# Side-chain swaps in a minibinder against a Fusobacterium GIY-YIG protein

A phenylalanine on a target helix, flanked by other aromatic residues, marks the site addressed on this GIY-YIG domain-containing protein from Fusobacterium. The binder is a helical minibinder of 91 residues. All complexes described here are computed models, and every binding outcome is predicted from them rather than measured.

Target sequence: MKYYVYFLRCEDDSIYIGISRNVEKRFQEHLEKKGAKYTKSHPVTKILFSMACESKSEALKLEYFFKSWTKKQKEKFLQKASEEWGRSLYQRKKWEAKEERKKYKKRIDRFSIL

Starting binder: MEDEELIEALLELLKDENSDIAKVYNKRQRSIMRWVIRKVFKKYGGSMKKIRDAAEKGELSGKEKAFLGILDMLEEVSPKAKKAVKKLLGI

The predicted pose of the binder on its target:
Amino acid sequence: MKYYVYFLRCEDDSIYIGISRNVEKRFQEHLEKKGAKYTKSHPVTKILFSMACESKSEALKLEYFFKSWTKKQKEKFLQKASEEWGRSLYQRKKWEAKEERKKYKKRIDRFSIL
Amino acid sequence: MEDEELIEALLELLKDENSDIAKVYNKRQRSIMRWVIRKVFKKYGGSMKKIRDAAEKGELSGKEKAFLGILDMLEEVSPKAKKAVKKLLGI
């Protein structure tokens, strides 16, 4: 039986983390304030992330792991876990390496003018 | 160095209680990190190529996103991890 760990955005900008066998159905329950105690007083707005797990035990382990992060760590992960994240991260690192080489070349060119 | 050797080096670093990583992440967090890294890497045949290809296309699965996110978090807190992660990403 397959479980998912998921992150939800709440209206107060907080992040709720849970597990479910059907994330879309569970999200609807949260929207109707039939979900968790937290989301009854913190209305949800959208699903930020979900990840398929091979068992409930795996999902619980990952739920604990993600819940143990600070809000800043969760936000950073989500920024990098967006649909564009992988492309952005990889290309960002390549761009940074290229800019470092440009700075070095500028120093050499300035020196050579003397 | 092969991807397998770099991954094993990261896994050993995560076991080191005296590492820069251990200053930020507790033993249980590091154990779960090791488990995710090992599981995802094994699923992809012990090679970063498929994960890097998926990243360039913007087609990462949730498991691949978790894997890469963990590597980035380790890179942020550990110079030793940063060196290995750069090589794994081909940068």
């Amino acid at each position: 039986m397959k479980y998912y760990v998921y992150f939800l955005r709440c209206e107060d900008d907080s992040i709720y983390i849970g597990i479910s066998r059907n994330v879309e159905k569970r999200f609807q329950e949260h929207l109707e304030k039939k979900g968790a105690k937290y989301t009854k007083s913190h209305p949800v707005t959208k699903i930020l992330f979900s990840m398929a797990c091979e068992s409930k035990s795996e999902a619980l382990k990952l739920e604990y792991f993600f819940k143990s992060w600070t809000k800043k760590q969760k936000e950073k992960f989500l920024q990098k876990a967006s649909e564009e994240w992988g492309r952005s991260l990889y290309q960002r690192k390549k761009w940074e390496a290229k800019e470092e080489r440009k700075k070095y070349k500028k120093r050499i060119d300035r020196f050579s003018i003397l | 160095m092969e991807d397998e050797e770099l991954i094993e080096a990261l896994l050993e670093l995560l076991k080191d209680e005296n590492s820069d990583i251990a200053k930020v992440y507790n033993k249980r967090q590091r154990s779960i990190m090791r488990w995710v890294i090992r599981k995802v890497f094994k699923k992809y045949g012990g090679s970063m190529k498929k994960i890097r290809d998926a990243a360039e296309k913007g087609e990462l699965s949730g498991k691949e996103k978790a894997f890469l996110g963990i590597l980035d978090m380790l890179e942020e807190v550990s110079p030793k991890a940063k060196k290995a992660v750069k090589k794994l990403l081909g940068i």

That phenylalanine, target Phe65, meets binder Ile32 and Met33 from helix 3 and Ile70 from helix 5. Salt bridges join binder Lys39, Asp72 and Glu76 to target Glu58, Lys80 and Lys76, respectively. Each design is built on and compared with the current lead, initially the starting binder. Swaps always refer to binder positions.

## K65M

The K65M variant's affinity is estimated to be lower than that of the starting binder. In helix 5, binder Lys65 lies against target Phe49 and Ala81 and hydrogen-bonds to the Ala81 backbone. Methionine keeps target Phe49 and reaches Trp85, but its side chain cannot donate that bond, a plausible reason for the decline. Binder Lys63 and Ala66 also lose their packing against target Met51. The swap is dropped.

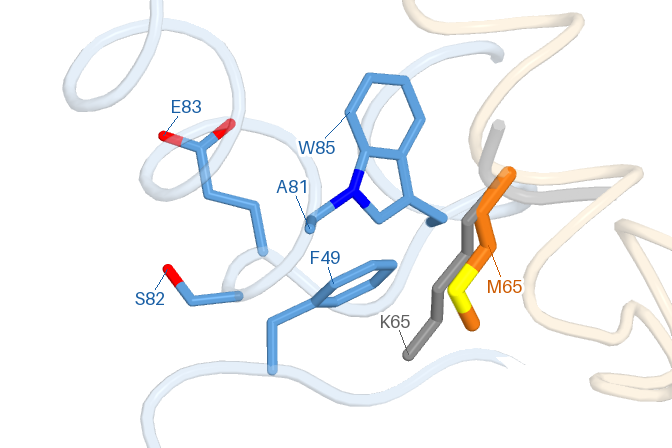
K65M near target Phe49, Ala81 and Trp85, with the old side chain gray, the new one orange and target residues blue. Here and below, any dashes link polar atoms that lie close in one sampled model; only those that persist from model to model count as bonds in the text.

## M73W/E76K

The M73W/E76K pair is predicted to underperform the current lead by a wide margin. In helix 5, binder Met73 rests on target Trp69, and binder Glu76 pairs with target Lys76. The variant cannot be placed reliably, so its contacts are unknown. Repulsion between lysines and crowding by tryptophan are both possible, but cannot be separated. Neither swap is kept.

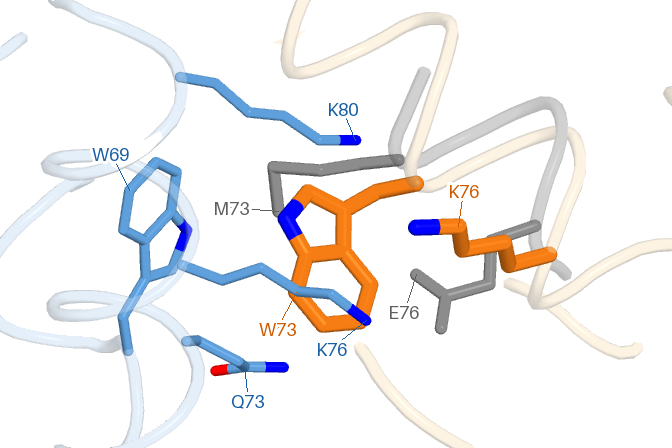
M73W/E76K with target Trp69, Gln73, Lys76 and Lys80.

## I91L

With I91L, modelled binding to the target is enhanced. The binder's terminal isoleucine contacts target Lys93 and Lys94, whereas leucine meets target Leu89, Arg92 and Lys93. Moving the side-chain branch outward may improve the fit to this partly nonpolar surface. Binder Glu75 switches its salt bridge from target Lys93 to Arg92, and binder Lys86 pairs with target Glu96, although a backbone hydrogen bond to target Tyr90 disappears. This design becomes the current lead.

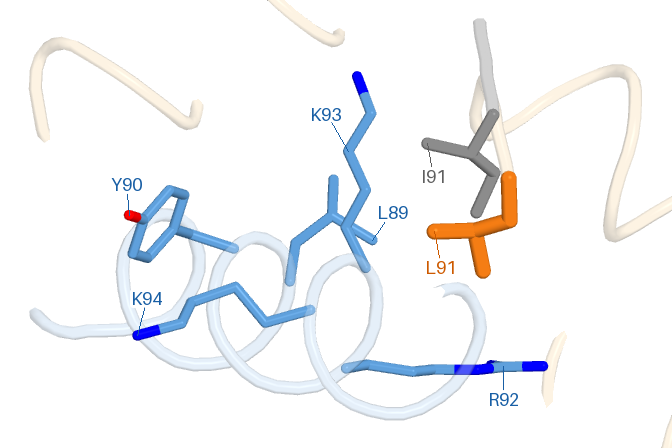
I91L with target Leu89, Arg92, Lys93 and Lys94.

## A55M

Introducing A55M is expected to lower binding. Binder Ala55 in helix 4 sits against target Trp85, while methionine only grazes target Gly86. The salt bridge from binder Lys39 to target Glu54 is also lost. The longer side chain probably does not fit where the methyl group does, and alanine stays.

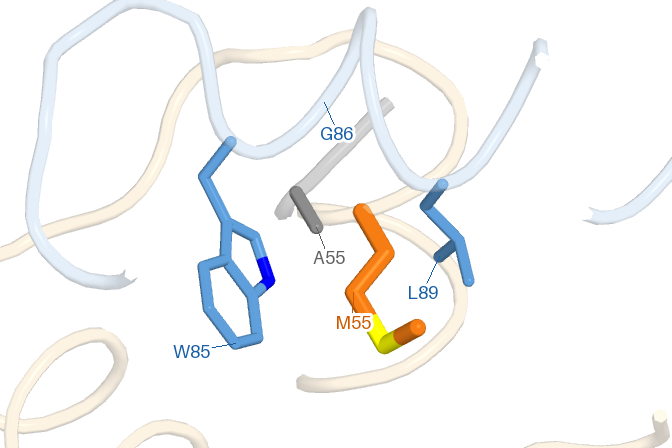
A55M with target Trp85, Gly86 and Leu89.

## M73R

For variant M73R, computed affinity is similar to that of the current lead. Arginine preserves this helix 5 position's contact with target Trp69 and adds Gln73, but brings a positive charge near target Lys76. New hydrogen bonds, from binder Asn26 to target Tyr64 and binder Glu76 to target Gln73, may offset that repulsion. The swap is not carried forward.

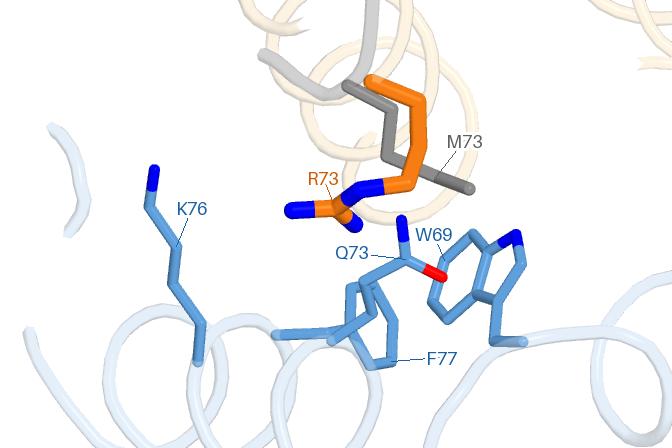
M73R with target Trp69, Gln73 and Lys76.

## R34M/K86R

R34M/K86R leaves the design a weaker binder in the prediction. Binder position 34, in helix 3, has no persistent target contact with either side chain. In helix 6, binder position 86 trades a salt bridge with target Glu96 for one with Glu100, while binder Glu75 and Leu91 let go of target Arg92. Those losses may matter, but this design does not show which swap is responsible. Both are dropped.

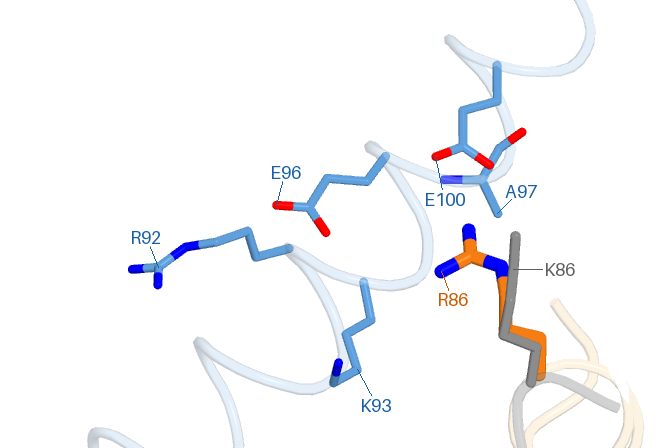
K86R with target Arg92, Glu96 and Glu100.

## I32W

The affinity of I32W is estimated to fall below that of the current lead. Binder Ile32 nestles among target Lys61, Tyr64 and Phe65. Tryptophan loses target Tyr64, and binder Ile70 parts from target Phe65. New contacts elsewhere with target Trp69, Gln73 and Phe77 apparently do not compensate, suggesting that the large ring disturbs a close fit. Isoleucine is retained.

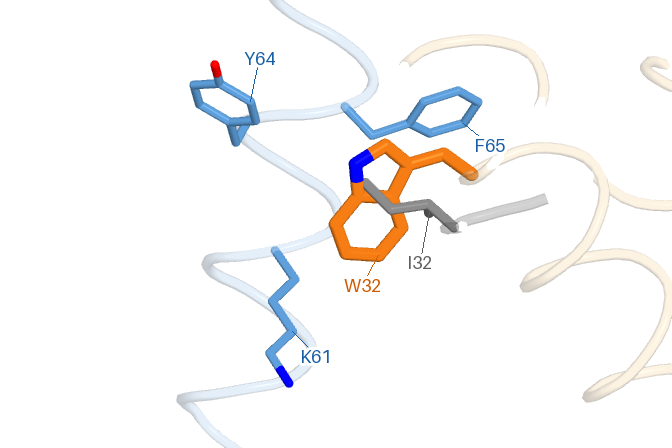
I32W with target Lys61, Tyr64 and Phe65.

## L60W

In the models, L60W greatly underperforms the current lead. Binder Leu60, in the loop between helices 4 and 5, leans on target Trp85, but tryptophan finds no lasting partner. The binder shifts, separating its Lys65 from target Ala81 and its Ile32 from target Lys61. Extra bulk in this loop seems to unsettle the wider interface, and the swap is discarded.

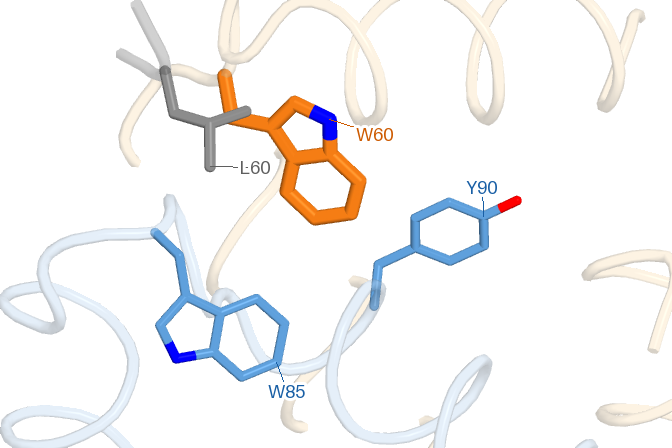
L60W with target Trp85 and Tyr90.

## K39E/K65E

With K39E/K65E, predicted binding is sharply diminished. Binder Lys39 in helix 3 bridges to target Glu54 and Glu58, and glutamate engages neither. Binder Glu65 touches target Phe49 and Phe77 but lacks lysine's hydrogen bond to target Ala81. Both charge reversals remove complementary polar interactions, so either could contribute. The lysines stay.

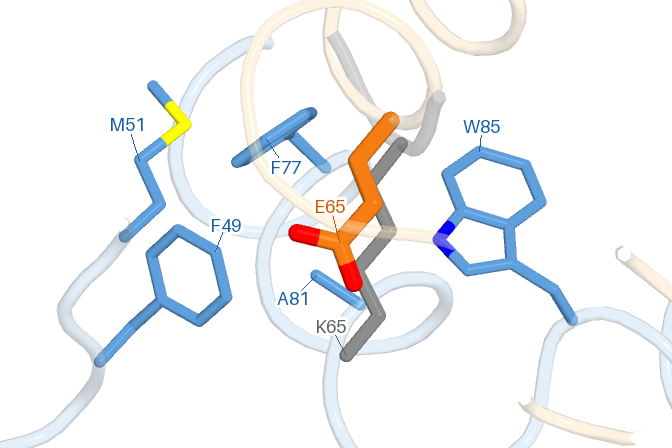
K65E with target Phe49, Phe77 and Ala81.

## L68F

Introducing L68F is expected to leave binding essentially intact. Leucine and phenylalanine at this helix 5 position both contact target Trp85, and binder Arg52 gains a contact with target Leu89. An aromatic ring appears to offer little beyond the nonpolar surface that leucine already supplies. The current lead is unchanged.

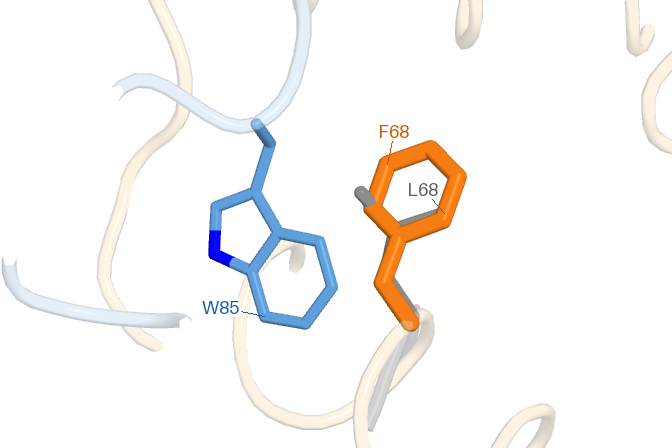
L68F with target Trp85.

## N26S/W35S

For variant N26S/W35S, computed affinity is higher than that of the current lead. Binder loop position 26 only brushes target Tyr64, before and after. Binder Trp35 in helix 3 covers target Glu58, Lys61 and Leu62, contacts that serine gives up, while binder Gln29 gains target Phe65. Removing the ring may let helix 3 settle better, but the contacts do not clearly explain the gain, and neither swap is tested alone. Both enter the current lead.

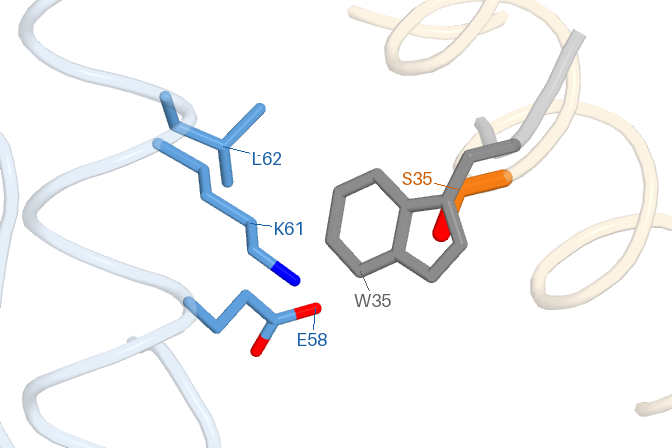
W35S with target Glu58, Lys61 and Leu62.

## L60Y

L60Y yields a much weaker predicted binder. The loop's leucine contacts target Trp85, whereas the tyrosine variant has no dependable modelled placement from which to read contacts. Together with L60W, this suggests that the loop accommodates large aromatic side chains poorly at this position. Leucine remains.

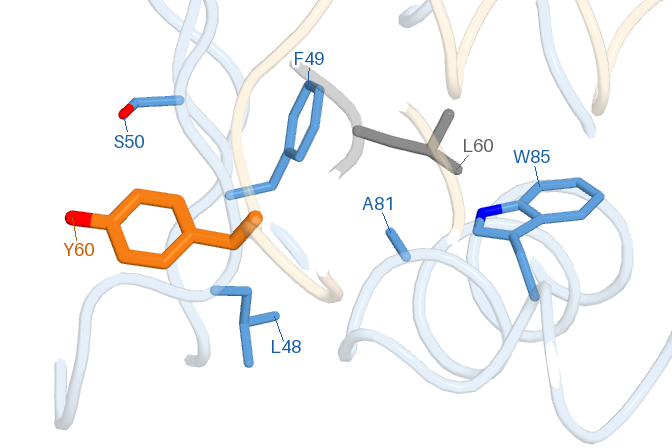
L60Y, with the variant laid onto the earlier design's pose, near target Phe49, Ala81 and Trp85.

## E59D

The E59D variant's affinity is estimated to be close to that of the current lead. Neither acid at this binder loop position holds a target contact, so shortening the side chain while keeping its charge probably changes little. Binder Ala66 picks up target Met51 without evident benefit. The swap is not adopted.

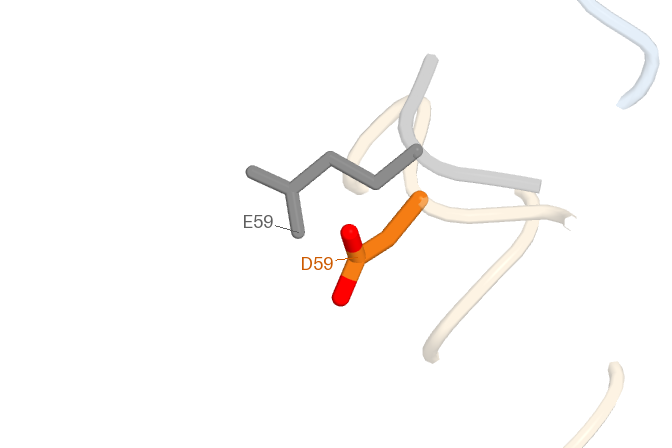
E59D, with no target residue close enough to be drawn.

## A66L

A66L is predicted to outperform the current lead. Binder Ala66 in helix 5 scarcely reaches target Met51, Phe66 and Phe77. Leucine extends into contact with target Met51, Leu62, Phe66 and Trp69, apparently filling a hydrophobic hollow between strand and helix. This seems to outweigh the loss of contacts from binder Leu60, Lys65 and Glu75 to target Trp85, Phe49 and Arg92, respectively. The swap joins the current lead.

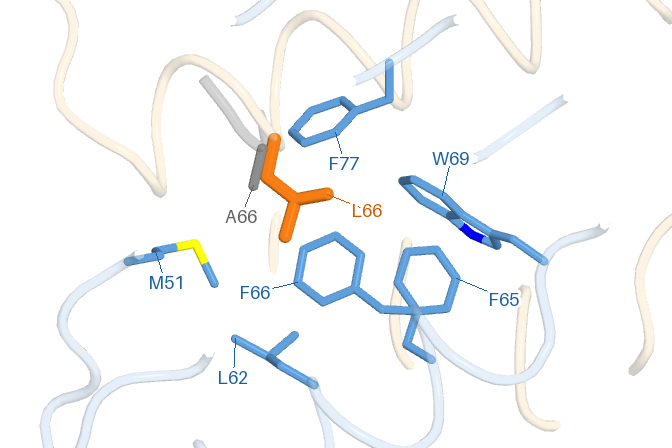
A66L with target Met51, Leu62, Phe66, Trp69 and Phe77.

## K86R

With K86R alone, modelled binding is essentially unaffected. Binder Lys86 in helix 6 now has no stable target partner, and arginine merely skims target Ala97 and Glu100. Binder Leu60 and Lys65 gain contact with target Trp85. The result hints that R34M contributes to the earlier pair's decline, although the surrounding design now differs. Lysine is kept.

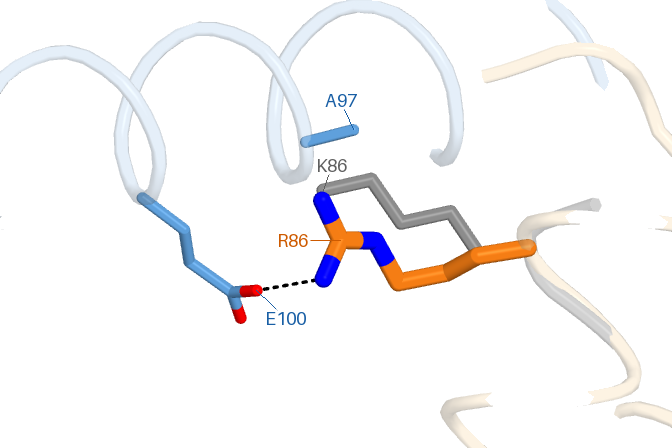
K86R, with the old binder laid onto the new pose, near target Ala97 and Glu100.

## I32N

Introducing I32N is expected to lower binding severely. Asparagine keeps target Phe65 but loses isoleucine's contacts with target Lys61 and Tyr64, and the hydrogen bond from binder Tyr25 to target Gln73 disappears. A polar amide likely suits this largely nonpolar patch poorly, despite a new hydrogen bond from binder Arg28 to target Tyr64. The swap is rejected.

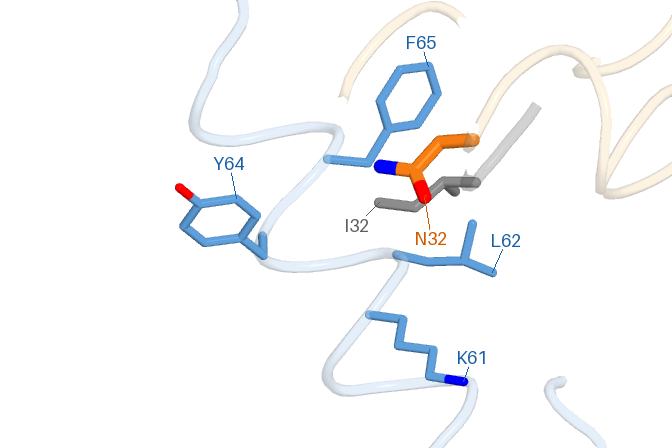
I32N with target Lys61, Tyr64 and Phe65.

## The resulting design and the target's preferences

The best design overall carries N26S/W35S/A66L/I91L. It is predicted to bind far better than the starting binder, and its interface is modelled with confidence.

Final binder: MEDEELIEALLELLKDENSDIAKVYSKRQRSIMRSVIRKVFKKYGGSMKKIRDAAEKGELSGKEKLFLGILDMLEEVSPKAKKAVKKLLGL

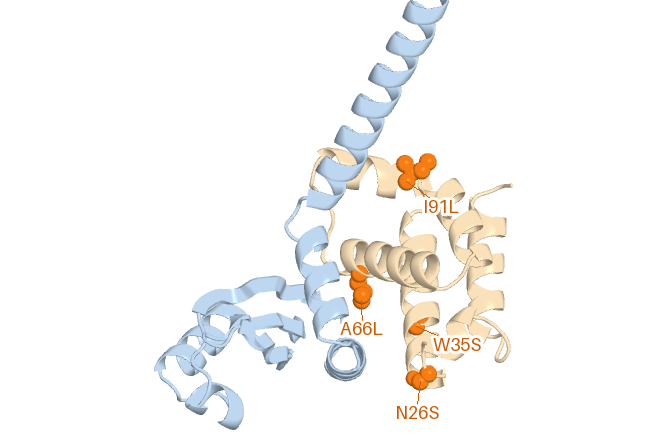
The whole final complex, with the target pale blue, the binder pale orange and side chains that differ from the start as orange spheres.

The predictions favor a core of medium-sized hydrophobic side chains on binder helices 3 and 5. Binder Ile32, Met33 and Ile70 gather around target Phe65, binder Leu66 reaches between target Met51 and Trp69, and binder Met73 also covers target Trp69. On the binder, leucine is preferred to isoleucine at 91, and serines at 26 and 35 are favored as a pair. Phenylalanine at 68 and arginine at 73 are tolerated without gain.

Around that core, the models favor complementary polar groups: binder Lys39 and Lys63 facing the acidic patch of target Glu54 and Glu58, binder Asp72 and Glu76 facing target Lys80 and Lys76, and binder Lys65 bonding to the backbone of target Ala81. On the binder, they argue against tryptophan or asparagine at 32, methionine at 55 or 65, and large aromatics at 60. Charge reversals at 39, 65 and 76 also appear unfavorable, though each is tested only alongside another swap.